# A nanobody interface on a DUF6916 domain-containing protein

Target, a DUF6916 domain-containing protein from Alphaproteobacteria: MLLLKPEDFEAWVGKQVRVATIPHAVEVTLVEVKRANYVHDLRDPFSLFFESPLGVSLIDGNYEFDCGKGGPHVIAITQLKPQGDRRVYQAVFN

Starting binder, a 113-residue nanobody (VHH): DVQLVESGGGLVQPGGSLRLSCAASESISGIYLMAWYRQGPGEQRELVAVISIGGTTNYADSVKGRFTISRDNAKNMVYLLMSNLRPEDTAVYYCNRHRRGPWGQGTQVTVSS

Predicted structure:
């Protein structure tokens, strides 16, 4: 199990990311790596944001994402409010 | 839909520099990814650079170390600073939301002796 850092994902920003789903994998786009901004940052917490077309819908849960150094990784996501014609997902790393 | 107007192209010698500008008709502060594309004569349009809302950037291998994308969300502007230009960089350059149309007219960059 790797200790993941925001630097491990930055090269994938803007790239299609394969997500292992049943019956067929789907693709999303990694659109942001956002570092947490704490007064006392003893760890390097961050979030990943992904987008998909409206025709792709990932319910909250854990999925295998083919992105980031040493991938693929099992990443927990939450679906956020859609933005226009796109669904948005957040993964939080503490 | 956001309308995007490119400018700043021109004729430049090899090794020269240009700064392209992209003015958006609406706020881009909520748009996660902005990008520059280019299309050379007889070629398909290709991605040159992307920038996230938080400022993370990625580049095509052919331009890494020479081009810099930036965005000013307050001014609704996206920029492409091109340095050490080569004849192969000759193309019409387009600014857009990543992986989206419609496309504007673009701005022509010609690198020639």
């Amino acid at each position: 199990m790797l200790l993941l850092k925001p630097e491990d994902f930055e090269a994938w920003v803007g790239k299609q990311v394969r997500v292992a789903t049943i019956p067929h994998a789907v693709e999303v786009t990694l659109v942001e790596v956002k570092r947490a901004n704490y007064v006392h940052d003893l760890r390097d917490p961050f979030s990943l944001f992904f987008e998909s077309p409206l025709g792709v819908s990932l319910i909250d849960g854990n999925y295998e994402f083919d992105c980031g150094k040493g991938g693929p990784h099992v990443i927990a996501i939450t679906q956020l409010k859609p933005q226009g014609d796109r669904r948005v997902y957040q993964a939080v790393f503490n | 839909d956001v309308q995007l107007v490119e400018s700043g192209g021109g004729l430049v010698q090899p090794g020269g520099s240009l700064r392209l500008s992209c003015a958006a008709s609406e706020s881009i502060s909520g748009i996660y990814l902005m990008a520059w594309y280019r299309q050379g004569p007889g070629e398909q349009r290709e991605l040159v650079a992307v920038i996230s809302i938080g400022g993370t950037t990625n580049y095509a291998d052919s331009v890494k170390g020479r081009f810099t994308i930036s965005r000013d969300n307050a001014k609704n502007m996206v920029y492409l600073l091109m340095s050490n230009l080569r004849p192969e960089d000759t193309a019409v350059y387009y600014c857009n939301r990543h992986r989206r149309g419609p496309w504007g007219q673009g701005t022509q960059v010609t690198v020639s002796s």

The site spanned strands, a short helix and neighbouring loops of the target. In the starting model, the binder's CDR1 lay against target Val31 and Phe49, CDR2 reached target Glu32 and the stretch from Glu10 to Val13, and CDR3 met target Gly14, Gln16 and Asp85. Numbering is sequential along each chain and follows no antibody scheme.

All structures and outcomes here were predicted by a model, and none was measured in an experiment. Each round changed the best design so far, called the parent sequence.

## The CDR2 and CDR3 contacts

Round 1 combined Ser52Met in CDR2 with Arg99Met in CDR3. Binder Ser52 had hydrogen-bonded to target Glu32, and binder Arg99 had rested against target Gln16. Predicted affinity was far lower, and both changes were dropped. The variant could not be placed reliably on the target. Losing a small hydrogen-bond donor beside the glutamate was a plausible cause, but the two changes were not separated.

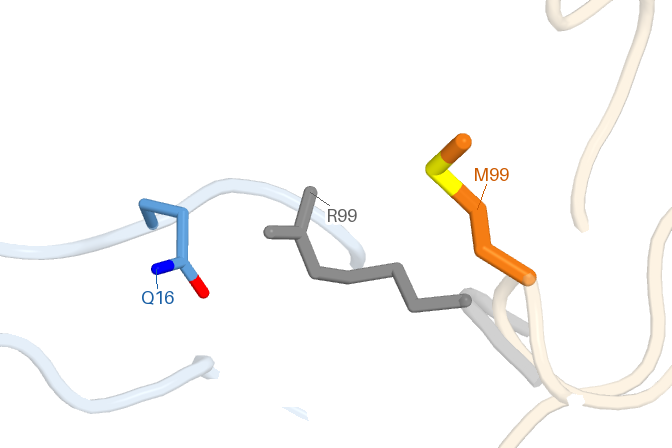
Arg99Met overlaid on the parent's pose beside target Gln16, with the old side chain gray, the new one orange and the target blue. These views use one predicted model apiece and draw its polar contacts as dashes; the text follows the consensus of the predictions, so the two can differ.

Round 2 made Arg100Tyr in CDR3, where the arginine had formed a salt bridge with target Asp85 while sitting near the like charge of target Arg86. Predicted affinity was higher, and this became the parent sequence. The tyrosine hydrogen-bonded to target Thr29 and lay against target Ser52, Pro53 and Arg86. Nearby, binder His98 traded its hydrogen bond to target Gly14 for one to Glu51, binder Leu33 and Val50 gained packing, and binder Tyr32 left target Val88. Ring packing and relief of charge repulsion probably outweighed the lost salt bridge.

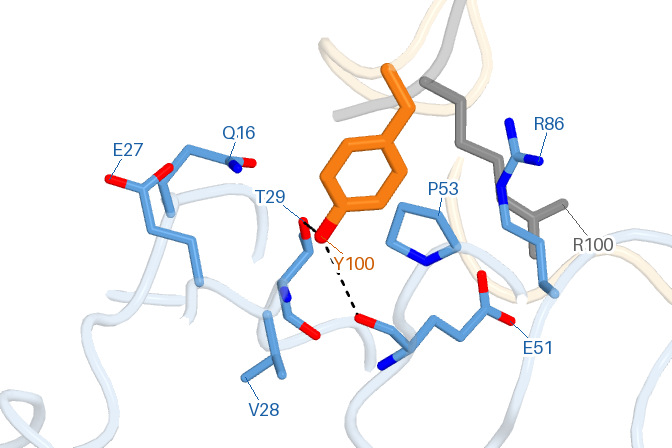
Arg100Tyr near target Thr29, Glu51, Pro53 and Arg86, with the old binder overlaid on the new pose.

In round 3, Gly54His added a side chain to a CDR2 residue that had bonded to target Glu32 through its backbone. The result was lower predicted affinity, so glycine stayed. Histidine kept that bond, added another to Glu32 and touched target Lys34, while binder Val50 lost contact with target Val13. Accommodating the bulky ring may have cost more than its contacts returned.

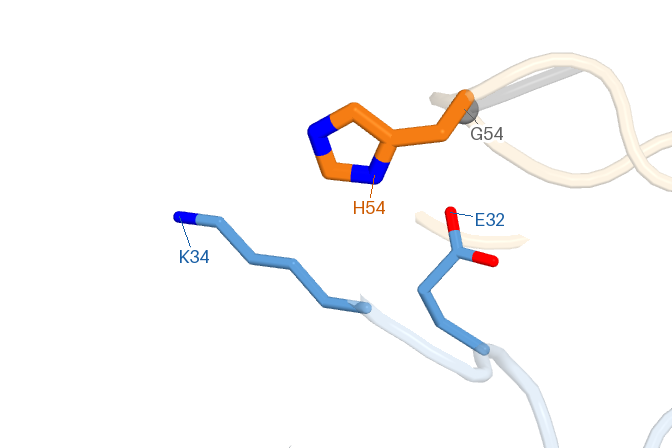
Gly54His beside target Glu32 and Lys34.

Round 4 tried Thr56Ile in CDR2, where threonine had leaned on target Val13. Predicted affinity came out higher, and the change was carried forward. Isoleucine kept that contact and also reached target Glu10 and Val33. Its larger, nonpolar side chain likely suited the valine patch better than one bearing a hydroxyl.

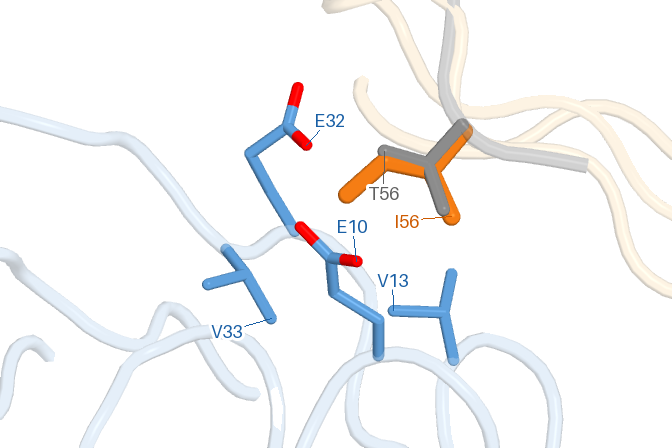
Thr56Ile among target Glu10, Val13, Glu32 and Val33.

Round 5, Ser52Gly, removed the binder hydroxyl that had bonded to target Glu32. With predicted affinity far lower, the parent sequence stood. Glycine only grazed target Val31. The missing hydrogen bond was the simplest explanation, although a more flexible CDR2 could have contributed.

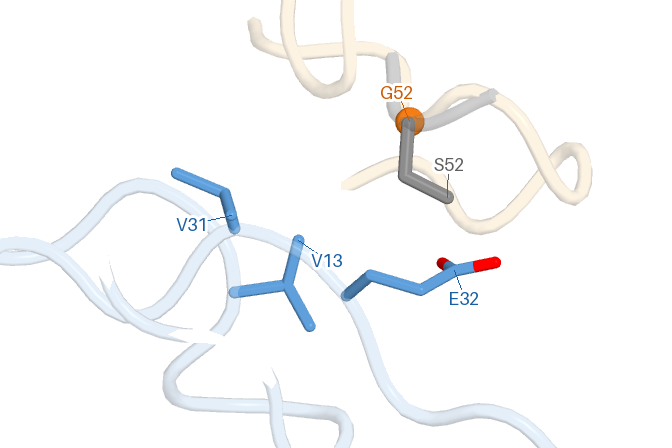
Binder Ser52Gly with target Val13, Val31 and Glu32.

## CDR1 and its CDR2 neighbours

Round 6 paired Tyr32Lys in CDR1 with Asn58Trp in CDR2. The tyrosine had covered target Val31, Glu32, Phe49 and Gln83, while the asparagine had touched target Ala11 and hydrogen-bonded to the target backbone at Glu10 and Val13. The pair gave far lower predicted affinity and was discarded. No dependable binding arrangement emerged. Either the loss of aromatic packing or the loss of the backbone bonds could have been responsible.

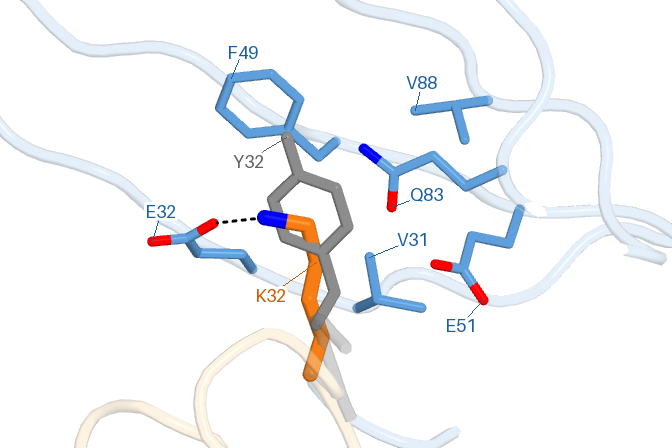
Tyr32Lys near target Val31, Glu32, Phe49 and Gln83.

Round 7 introduced Tyr32Gln and Ser52Ile, replacing the same CDR1 ring and the CDR2 hydroxyl that met target Glu32. Predicted affinity was again much lower, and neither change was kept. The binder's position became uncertain. Glutamine lacks a broad aromatic face and isoleucine has no side-chain donor, so both changes were suspects.

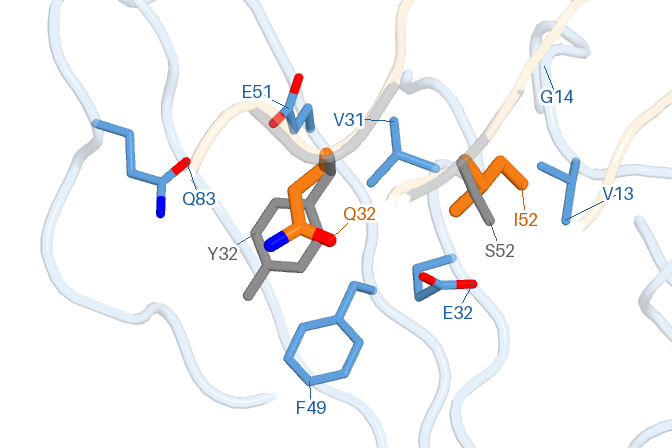
Tyr32Gln and Ser52Ile overlaid on the parent's pose near target Val31, Glu32 and Phe49.

Round 8 combined Leu33Gln with Ser52Tyr. Binder Leu33, in CDR1, had sat against target Gly14 and Val31, and binder Ser52 had bonded to target Glu32. The parent sequence remained, as predicted affinity was far lower. The model found no convincing fit. A polar amide on a nonpolar patch, a large ring in a serine's space, or both might have disrupted it.

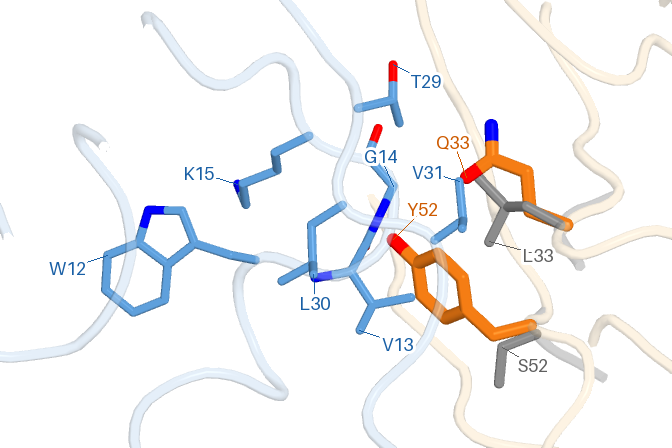
Leu33Gln and Ser52Tyr overlaid on the parent's pose near target Val13, Gly14 and Val31.

Round 9 made Gly30Asp at a CDR1 position that had only brushed target Gln83. Predicted affinity was about the same, and glycine was retained. Aspartate made the same faint contact, suggesting that the position lay too far out for its charge to matter.

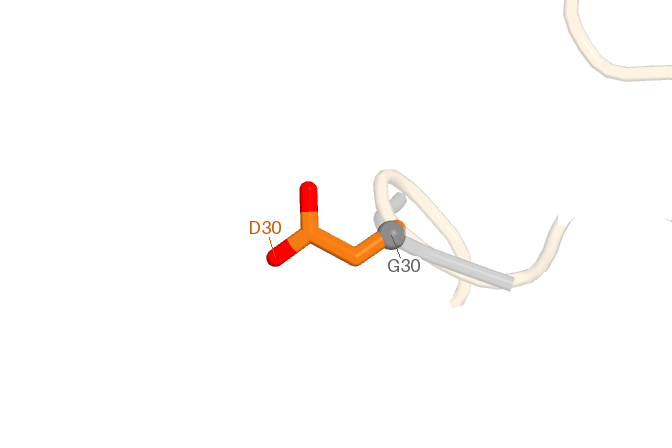
Gly30Asp, with no target residue near enough to draw.

## Polar groups across the loops

Round 10 brought together Gly54Ser in CDR2 and His98Asn in CDR3. The glycine's backbone had bonded to target Glu32, and the histidine had touched target Thr29 and hydrogen-bonded to target Glu51. Predicted affinity was higher, and both changes entered the parent sequence. Serine kept the backbone bond and added a side-chain bond to Glu32. Asparagine bonded to target Glu51 and Arg86, and binder Arg97 gained a salt bridge with Glu51. Compact polar groups may have improved either network without crowding it, but neither change could be credited alone.

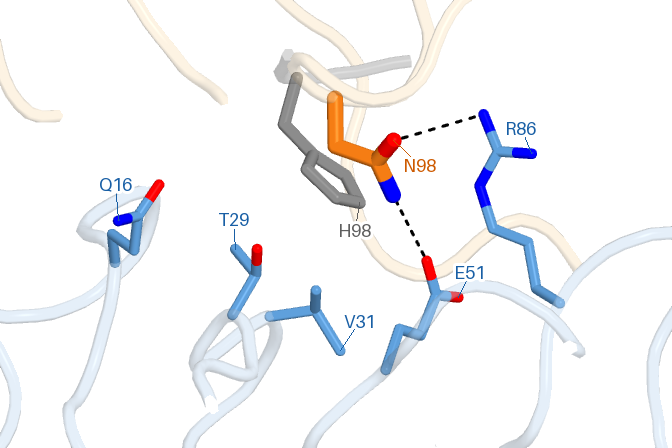
His98Asn among target Thr29, Glu51 and Arg86.

Round 11 tested Gly30Asn, where the CDR1 glycine still skimmed target Gln83. This left predicted affinity essentially level and was not adopted. Asparagine hardly engaged Gln83 either, consistent with a peripheral position.

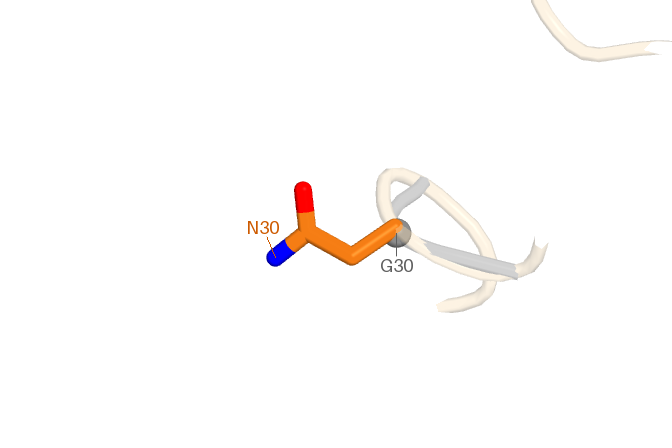
Gly30Asn, with no target residue within drawing distance.

Round 12 made Asn58Asp, altering the CDR2 amide that had touched target Ala11 and bonded to the backbone of target Glu10 and Val13. Predicted affinity was far lower, so asparagine stayed. The variant had no reliable placement. Although nearly the same shape, aspartate cannot donate a side-chain hydrogen bond, and it would bring negative charge near backbone carbonyls and Glu10. Either effect could explain the loss.

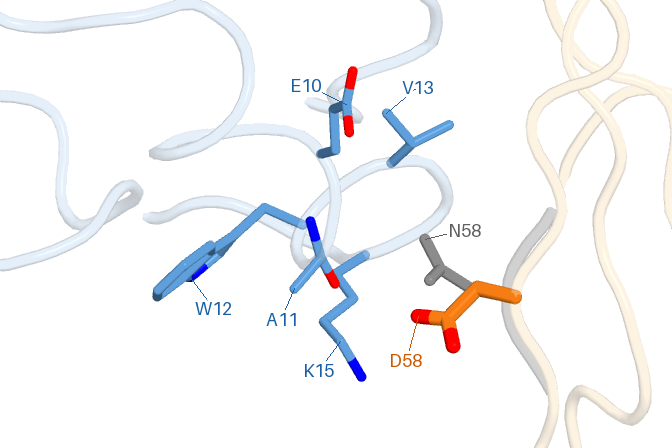
Asn58Asp overlaid on the parent's pose beside target Glu10, Ala11 and Val13.

In round 13, Asn98Thr replaced the CDR3 amide bonded to target Glu51 and Arg86. Predicted affinity hardly moved, and the parent sequence was kept. Threonine held the bond to Arg86, lost the one to Glu51 and settled against target Thr29. The packing may have compensated for the missing bond.

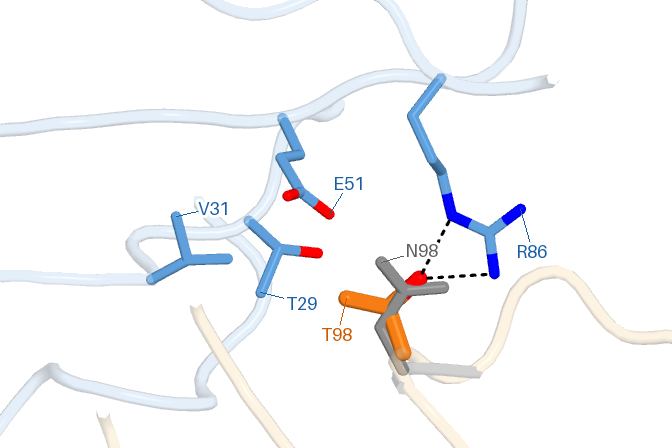
Asn98Thr with target Thr29, Val31, Glu51 and Arg86.

## Side chains along CDR2 and CDR3

Round 14 paired Val50Met with Tyr100Leu. Binder Val50, in CDR2, had contacted target Val13 and Gly14. Binder Tyr100 had hydrogen-bonded to target Thr29 and the backbone of Thr29 and Glu51, while lying against target Ser52, Pro53 and Arg86. Far lower predicted affinity ruled the pair out. Methionine touched only Gly14, leucine only Pro53 and Arg86, and binder Arg97 lost its salt bridge. The vanished tyrosine bonds were a likely cost, though methionine may have shared the blame.

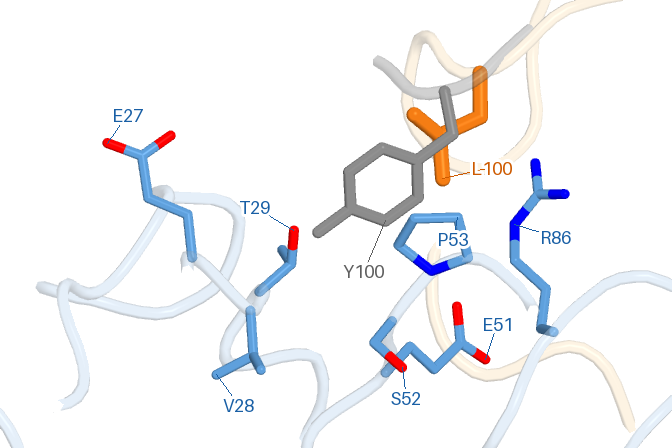
Tyr100Leu near target Thr29, Glu51, Pro53 and Arg86.

Round 15 tried Ser52Lys at the binder serine bonded to target Glu32. Predicted affinity was much lower, and the change was rejected. No trustworthy complex was modelled. Lysine could in principle pair with glutamate, but it was probably too long for a spot that suited a short hydroxyl.

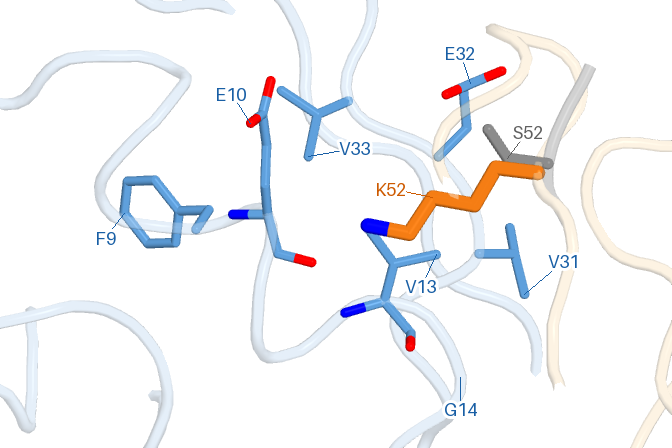
Binder Ser52Lys overlaid on the parent's pose near target Val13, Val31 and Glu32.

Round 16 made Arg99Ser in CDR3, where arginine had both lain against target Gln16 and hydrogen-bonded to it. Predicted affinity was roughly unchanged, and arginine stayed. Serine kept a hydrogen bond without the packing, so the long, charged side chain seemed dispensable. This pointed toward Ser52Met as the trouble in round 1, without proving it.

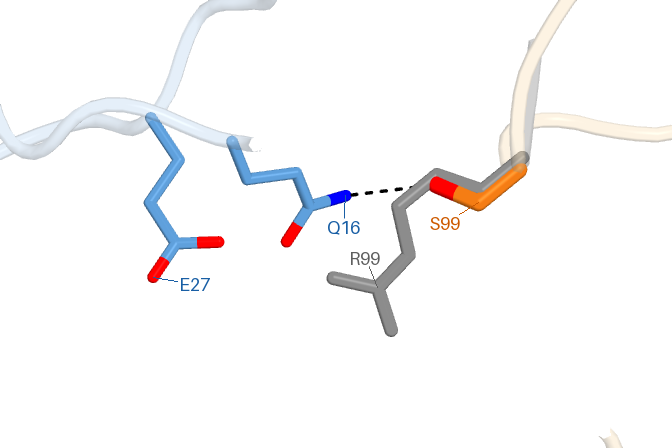
Arg99Ser beside target Gln16 and Glu27.

Round 17 applied Asn58Trp alone, replacing the amide bonded to the target backbone at Glu10 and Val13. Predicted affinity was far lower, and the parent sequence stood. The binder could not be positioned with confidence, probably because the large indole could not reproduce the amide's close fit. This change might have sufficed to explain round 6, leaving the effect of Tyr32Lys unknown.

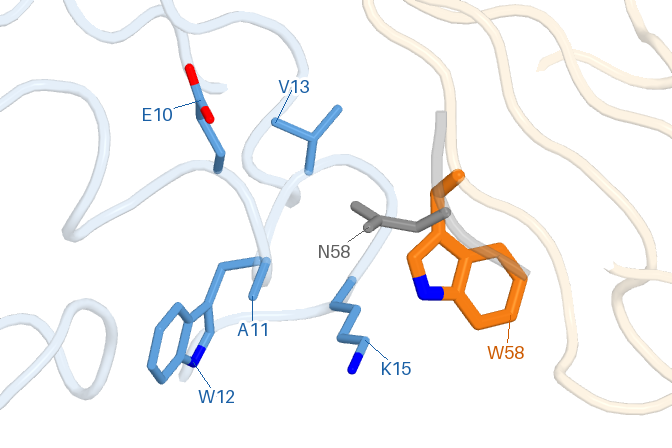
Asn58Trp near target Glu10, Ala11 and Val13.

## The whole interface

The best design came from round 10 and carried Gly54Ser, Thr56Ile, His98Asn and Arg100Tyr. Its predicted affinity was far higher than that of the starting binder, and its interface was modelled with confidence.

Final binder: DVQLVESGGGLVQPGGSLRLSCAASESISGIYLMAWYRQGPGEQRELVAVISISGITNYADSVKGRFTISRDNAKNMVYLLMSNLRPEDTAVYYCNRNRYGPWGQGTQVTVSS

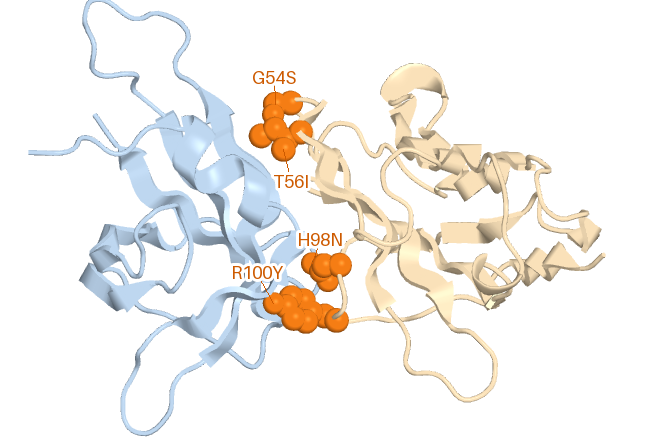
The final complex, with the target pale blue, the binder pale orange and the side chains that differ from the start as orange spheres.

The predictions favored compact hydrogen-bonding residues in CDR2: serine at binder position 52 for target Glu32, and asparagine at 58 for the target backbone at Glu10 and Val13. They also favored nonpolar isoleucine at 56, against target Val13 and Val33, and tyrosine at 100, with its ring on target Pro53 and Arg86 and its hydroxyl near Thr29. Small polar residues at binder positions 54 and 98 helped as a pair. Binder Tyr32, Leu33 and Val50 covered the surface around target Val31 and Gly14 and seemed worth keeping, although none was changed alone. Binder positions 30 and 99 tolerated the single changes tried.

The predictions argued against removing or enlarging the serine side chain at binder position 52, and against an acid or a bulky ring at 58, histidine at 54, or arginine at 100 beside target Arg86.